# Fitting a helical minibinder to a DoxX-like protein

The site on this DoxX-like protein from Actinomycetes posed a problem of shape: much of it consists of helices bearing glycine, alanine, threonine and larger hydrophobic residues, with a few basic side chains toward one end. Such a surface offers few directional interactions to hold a partner in register. All structures and binding outcomes described here are computed predictions, with no affinity measurements behind them.

Target sequence: MKNAEKQWNRNPKTARVVAAVASKSPAVVTAKAAYKTGRATATVLPKLIGFGIAGTGLAHLVLPQAFESITKLAFPENTREWIYANGASETMIGLAISNSPTRVCGLVGLAAYVGFLGSRIVRS

Starting binder sequence: SIEEILYYIFHFSIKFIAAYYPDNPKVQEVAEALEEDAKENPKPSPEEAFKYFLILVEILIEEEIEKE

Co-folded model of the target and the binder:
């Protein structure tokens, strides 16, 4: 943690990122500001959750070896094929959740996916 | 390893956000900084990727507030 901060300060790219953060001036917080922040968070949060799930899905496709131990718990046979299938499924589900018109379909897909995984774990 | 998994989760989440907001210069700057760090850093740091992700979260929330 301390070394990561020192590394950040010495890196020119880190200086650009710090400058982007520093452009956010602190403002006097009011009840109106807290309400606006809460509403904005509620609007942005489903997008962030969806992008996080989609990012997890894509990680399966790029680095399948890292998911082998975890995936083997539910899929001991054909583990590599299931890593790819789960990765593709999660990517599509996550992107659907991130996009407001498809969000309900994405959430239904997520529930079905989690239910399928749970069924595999119980039956294995 | 778990560190590699977490790094790629945050890395690709940031790339998806950047693709969703192609005309947002603040978002693009953060995504570019992550890509440059990834090329130069032989050992990926999930903590660093998470910090970039948090910066993006603040950018998106702040801009959502400003839409009013």
């Amino acid at each position: 943690m301390k070394n990561a901060e020192k590394q950040w300060n010495r890196n020119p790219k880190t200086a650009r990122v710090v400058a982007a953060v520093a452009s956010k001036s602190p403002a006097v917080v009011t009840a109106k500001a807290a309400y606006k922040t809460g509403r904005a968070t509620a609007t942005v949060l489903p997008k962030l959750i969806g992008f996080g799930i989609a990012g997890t899905g894509l990680a399966h496709l790029v680095l399948p070896q890292a998911f082998e131990s975890i995936t083997k718990l539910a899929f001991p046979e054909n583990t590599r094929e299931w890593i790819y299938a789960n990765g593709a499924s999660e990517t599509m589900i996550g992107l659907a959740i991130s996009n407001s018109p498809t969000r309900v379909c994405g959430l239904v897909g997520l529930a079905a996916y989690v239910g399928f995984l749970g069924s595999r774990i119980v039956r294995s | 390893s778990i560190e590699e998994i977490l790094y790629y989760i945050f890395h690709f989440s940031i790339k998806f956000i950047a693709a969703y907001y192609p005309d947002n210069p603040k978002v693009q700057e953060v995504a570019e900084a992550l890509e440059e760090d990834a090329k130069e850093n032989p050992k990926p740091s999930p903590e660093e990727a998470f910090k970039y992700f948090l910066i993006l979260v603040e950018i998106l929330i702040e801009e959502e507030i400003e839409k009013e």

The 68-residue binder engaged the target through its first and third helices. Helix 1 lay along the target from F51 to F67, while helix 3 covered target K36 to L48 and also reached target V21 and K24.

## The two contact helices

The first mutant combined F12L, E36K and E48A. Binder F12 had rested against target G55, L58, A59 and V62, whereas neither glutamate had a steady partner on the target. The set was computed to be unfavorable, so the starting design remained the parent. L12 kept the other contacts but no longer reached V62, which binder Y8 picked up. Leucine probably covered this shallow surface less well than a ring, although the glutamate mutations may have contributed.

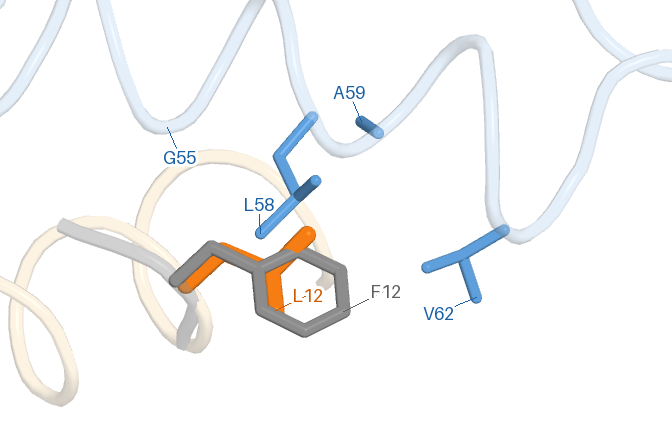
F12L beside target G55, L58, A59 and V62, with the old side chain in gray, the new one in orange and target residues in blue. In every panel, a dashed line is a polar contact in that particular model; only those that persist from model to model count as bonds in the text.

E48A was next paired with I65A, which shortened an isoleucine lying against target K36, T37 and A40. This was predicted to be helpful, and both mutations entered the parent. A65 only grazed target K36, R39 and A40, but binder E68 gained a salt bridge to target K36, and binder Y20 a hydrogen bond to target N99. Removing bulk may have let the binder settle differently, though the effect could not be separated from that of E48A.

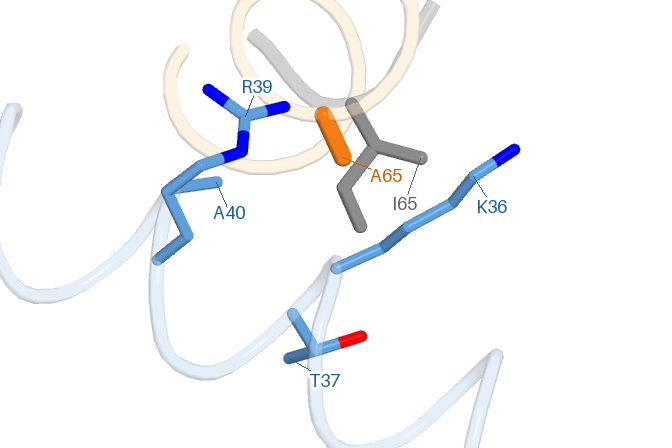
I65A beside target K36, T37, R39 and A40.

## Around target F51 and the ends of the interface

F16V and Y20I replaced two rings on helix 1 with branched aliphatic groups. Binder F16 had spanned target F51, A54, G55, L58 and L95, while Y20 touched F51 and hydrogen-bonded to N99. The pair was computed to be unfavorable and was dropped. V16 reached only F51 and A54, and I20 only F51. The hydrogen bonds from binder S13 to the F51 backbone and from binder Y21 to target K47 also disappeared. New contacts, including Y21 against F51, apparently did not repay the combined loss of ring surface and polar anchors.

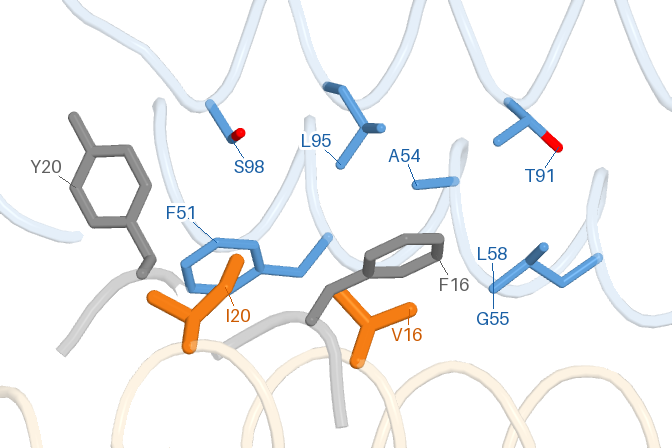
F16V and Y20I among target F51, A54, G55, L58 and L95.

Another mutant carried I17K, at a residue that leaned on target F51, and E68G, at the salt bridge to target K36. It was predicted to be very harmful. No reliable binding arrangement emerged, so there were no new contacts to read. A charge beside the phenyl ring and the loss of an ion pair were both plausible costs.

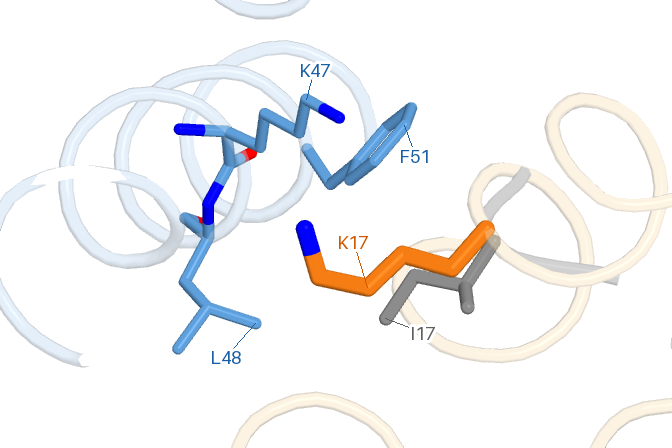
I17K laid onto the parent's pose, near target K47, L48 and F51.

E4D shortened a side chain that just brushed target L63, and F16Y added a hydroxyl to the ring lying among target F51, A54, G55, L58 and L95. Together they were computed to be strongly unfavorable. Y16 kept all of those neighbours but L58, while the binder lost its hydrogen bond to target N99 and its salt bridge to target K36. A hydroxyl in nonpolar surroundings may have displaced the helix, but aspartate, a poorer helix former than glutamate, could have shared the blame.

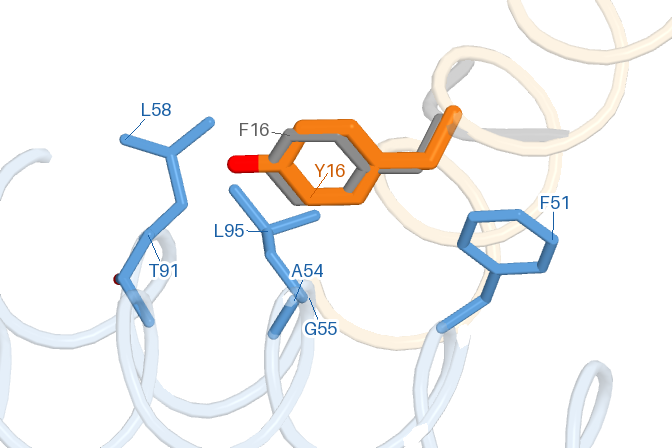
F16Y among target F51, A54, G55, L58, T91 and L95.

Y21N, E64D and E68Q altered, respectively, the hydrogen bond to target K47, the packing against target A40, T43 and V44, and the salt bridge to target K36. The combination was predicted to be severely harmful, and the binder could not be placed with confidence. The shorter side chains probably fell short of their partners, and glutamine had no charge to pair with lysine.

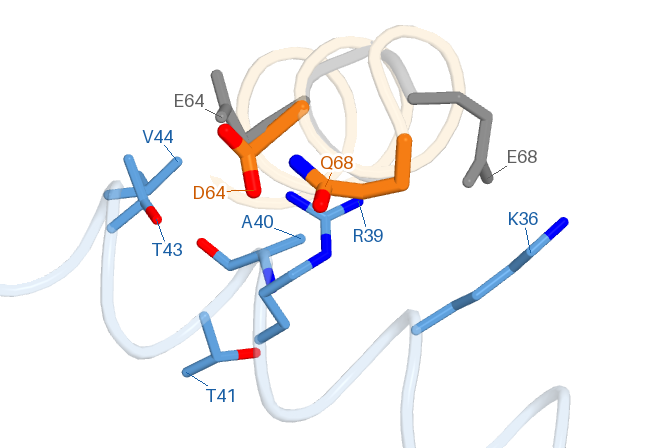
E64D and E68Q laid onto the parent's pose, beside target K36, R39, A40, T43 and V44.

In the middle of helix 1, F12L came with S13F and I17V. Binder F12 had covered the patch around target G55 and A59, S13 had hydrogen-bonded to the backbone of target F51, and I17 had packed against that same residue. This mutant was computed to be highly unfavorable, with no trustworthy pose. S13F was a natural suspect, since it put a large ring where a small hydroxyl had approached the target's main chain, but it was not tested alone.

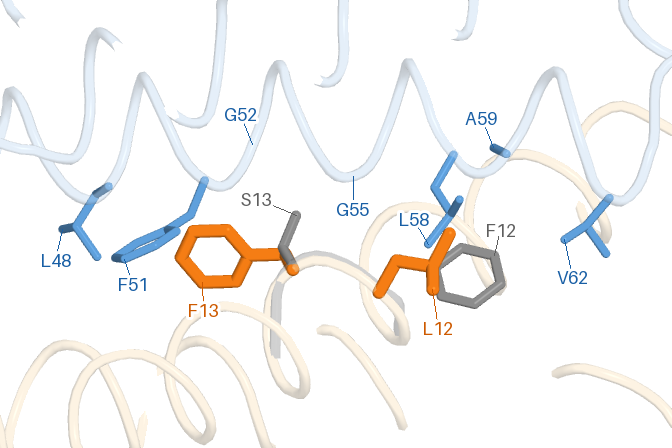
F12L and S13F laid onto the parent's pose, facing target F51, G52, G55, L58, A59 and V62.

Y20R and L60R put arginines in place of the tyrosine contacting target F51 and N99 and the leucine contacting target V44. The predicted effect was very harmful, and the binding geometry became uncertain. Both positions faced hydrophobic side chains, which would be expected to offer a guanidinium group little compensation for shedding water.

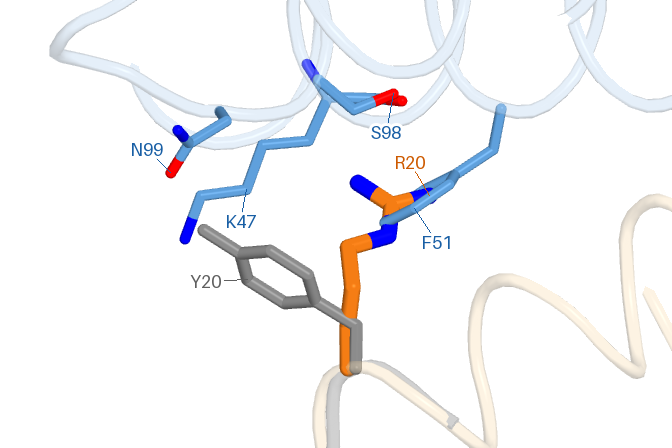
Y20R laid onto the parent's pose, near target K47, F51, S98 and N99.

I17L moved the branch point of the side chain against target F51, while Y21F removed the hydroxyl from the residue hydrogen-bonded to target K47. These mutations were computed to be strongly unfavorable and left no dependable model of the complex. Since both kept their hydrophobic bulk, the result suggested that isoleucine's shape, tyrosine's hydrogen bond, or both mattered.

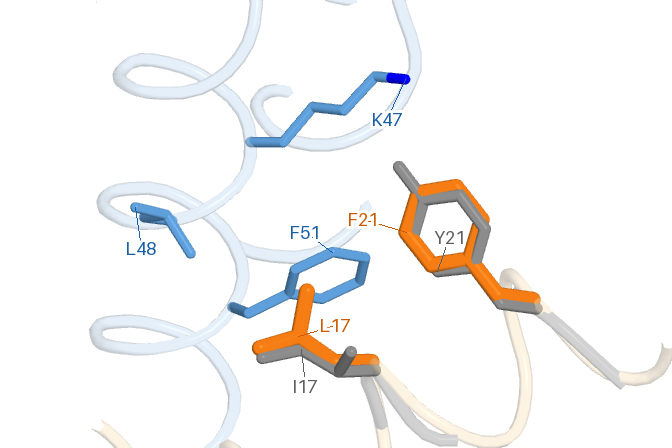
I17L and Y21F laid onto the parent's pose, beside target K47, L48 and F51.

## The patches at target V44 and F67

I5E and L60K changed binder residues that sat against target A66 and F67 and against target V44, respectively. The pair was predicted to be very harmful, and no convincing pose was found. As with arginine at position 60, the likely difficulty was charge on a nonpolar surface, here introduced on both contact helices.

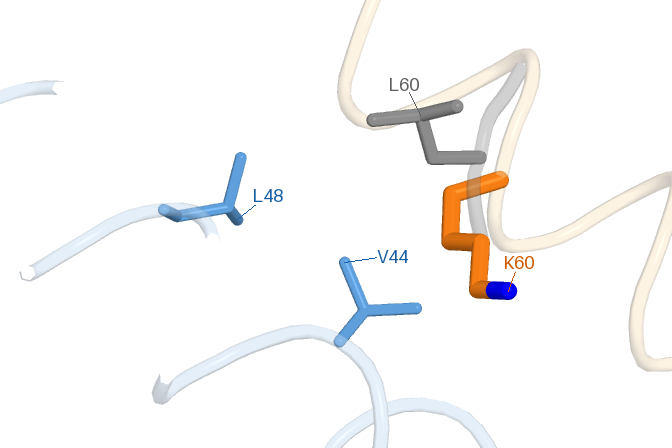
L60K laid onto the parent's pose, next to target V44 and L48.

I61E, E64L and A65G all fell on helix 3. In the parent, I61 touched target T41 and V44, E64 lay along target A40, T43 and V44, and A65 made only glancing contact near target A40. The computed result was highly unfavorable, again without a well-defined complex. Burying a carboxylate at position 61 could have explained it, as could glycine loosening the helix; the part played by E64L remained unknown.

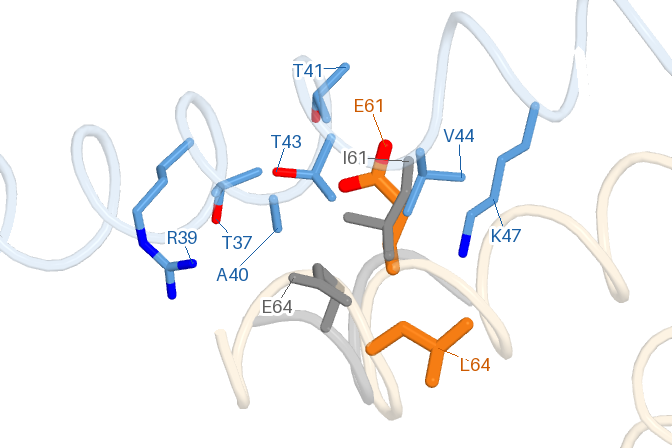
I61E and E64L laid onto the parent's pose, facing target A40, T41, T43 and V44.

## The aromatic centre

F16V returned alongside Y20F and K26E. Binder F16 had filled the space between target F51, L58 and L95, Y20 had contacted target F51 and N99, and K26 had no lasting target contact. The mutant was predicted to be harmless but no improvement, so the parent was kept. V16 touched only F51, while F20 reached both F51 and L95, and binder Y21 also met F51. The binder's S13 hydrogen bond and L60 contact with target V44 were lost. A ring at position 20 may have compensated for the small valine in a way that isoleucine had not, although K26E also distinguished the two mutants.

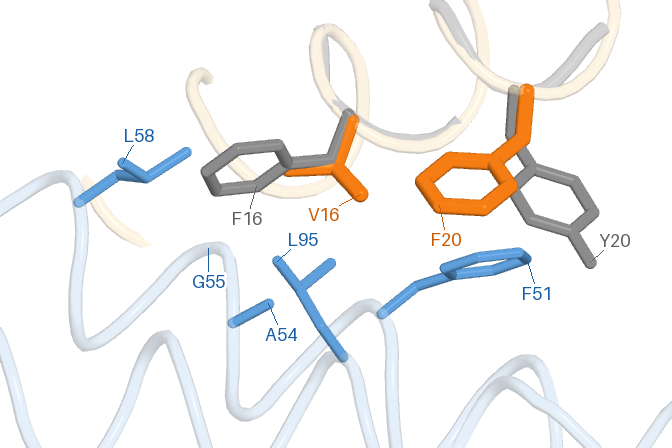
F16V and Y20F near target F51, A54, G55, L58 and L95, with the parent laid onto the mutant's pose.

## The rim of the site and target L48

E4Q neutralized the glutamate that skimmed target L63, and K67W put an indole at a position with no steady target contact. This was computed to be strongly unfavorable, and the binder's placement became unreliable. The parent's contacts did not explain so large an effect.

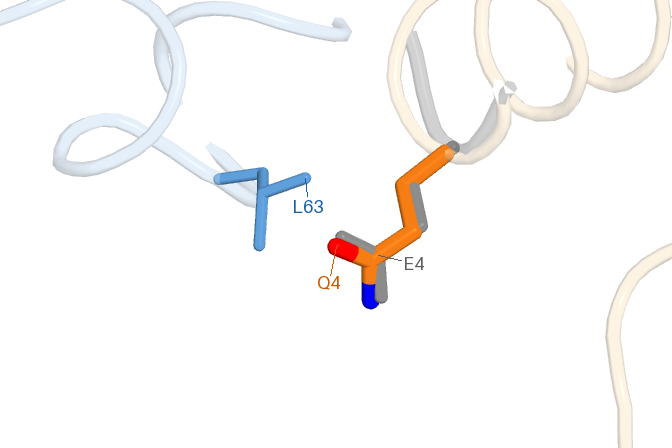
E4Q beside target L63.

H11K and E32R changed residues without persistent target contacts, and the accompanying E68L replaced the glutamate paired with target K36. The trio was predicted to be helpful, and this mutant became the parent. L68 packed against target K36 and R39, and binder F53 gained a contact with target L48. Lysine and arginine have long aliphatic stems, so leucine may have found a good substitute for an exposed salt bridge. The other two mutations could also have helped indirectly.

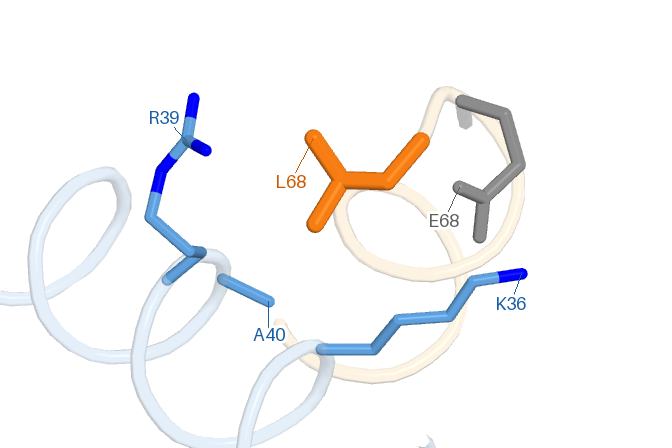
E68L beside target K36, R39 and A40.

On that parent, I5V, F10L and L68A trimmed three side chains. Binder I5 had rested on target A66 and F67, and L68 on target K36 and R39, while F10 had no regular target partner. The changes were computed to be unfavorable and were not kept. V5 made only faint contact with target L63, A66 and F67, and A68 held K36 but lost R39. Binder Y8 gained contact with L63 as Y20 lost its packing on target N99. Thinner packing at both ends was a likely cause, though F10L might have affected the binder's own fold.

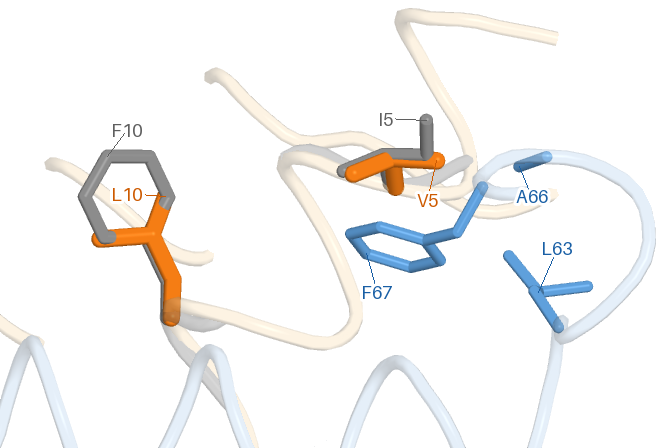
I5V and F10L with target L63, A66 and F67, the parent laid onto the mutant's pose.

E36K, at a binder position with no steady target contact, was combined with V57A, at a valine touching target L48. The pair was computed to be favorable, and both mutations were carried forward. A57 still touched L48, and the new lysine found no stable target partner. Binder A65 now packed against target K36, while binder Y20 lost its packing on target N99 but was hydrogen-bonded to it. Alanine may have stabilized helix 3 or let it sit closer, although the charge reversal could have contributed. E36K and E48A had now each appeared in an improved mutant, which pointed toward F12L as the liability in the first.

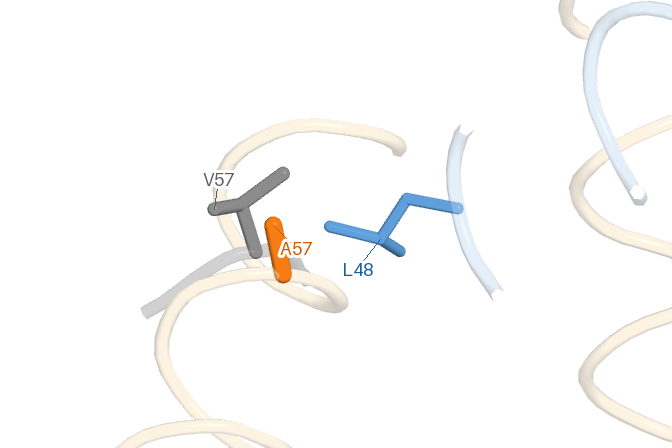
V57A against target L48.

## The whole interface

The best design carried H11K, E32R, E36K, E48A, V57A, I65A and E68L. Its binding was computed to be far more favorable than that of the starting design, and its interface was modelled with confidence.

Final binder sequence: SIEEILYYIFKFSIKFIAAYYPDNPKVQEVARALEKDAKENPKPSPEAAFKYFLILAEILIEEEAEKL

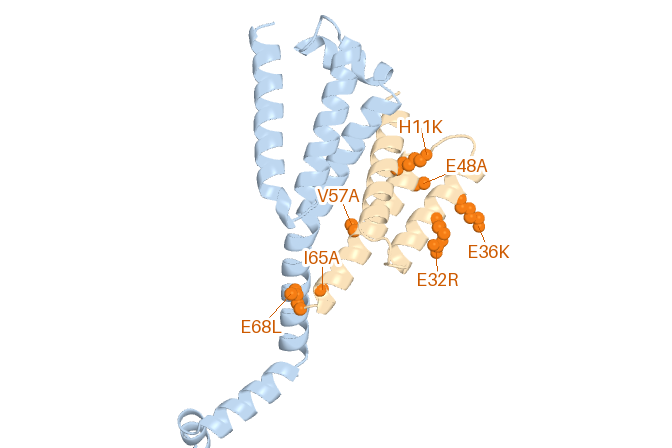
The final complex, with the target in pale blue, the binder in pale orange and the side chains that differ from the start as orange spheres.

The predictions favored a binder whose first helix kept a broad hydrophobic face: I5 against target A66 and F67, phenylalanines at 12 and 16 over the surface around target G55, and I17 and a ring at 20 against target F51. Valine at 16 was tolerated only in the company of Y20F and K26E. Hydrogen bonds from binder S13, Y20 and Y21 to the target's F51 backbone, N99 and K47, respectively, completed that face.

Along helix 3 and the tail, the predictions favored aliphatic side chains at 60 and 61 against target V44, with E64 retained alongside, alanines at 57 and 65, and leucine at 68 against target K36 and R39. They disfavored mutants with charges at binder positions 5, 17, 20, 60 or 61, bulk at 13, a hydroxyl added at 16 or removed at 21, leucine at 12, or a replacement for E4. Because every mutant carried several mutations, these preferences were firmer for the combinations than for any single residue.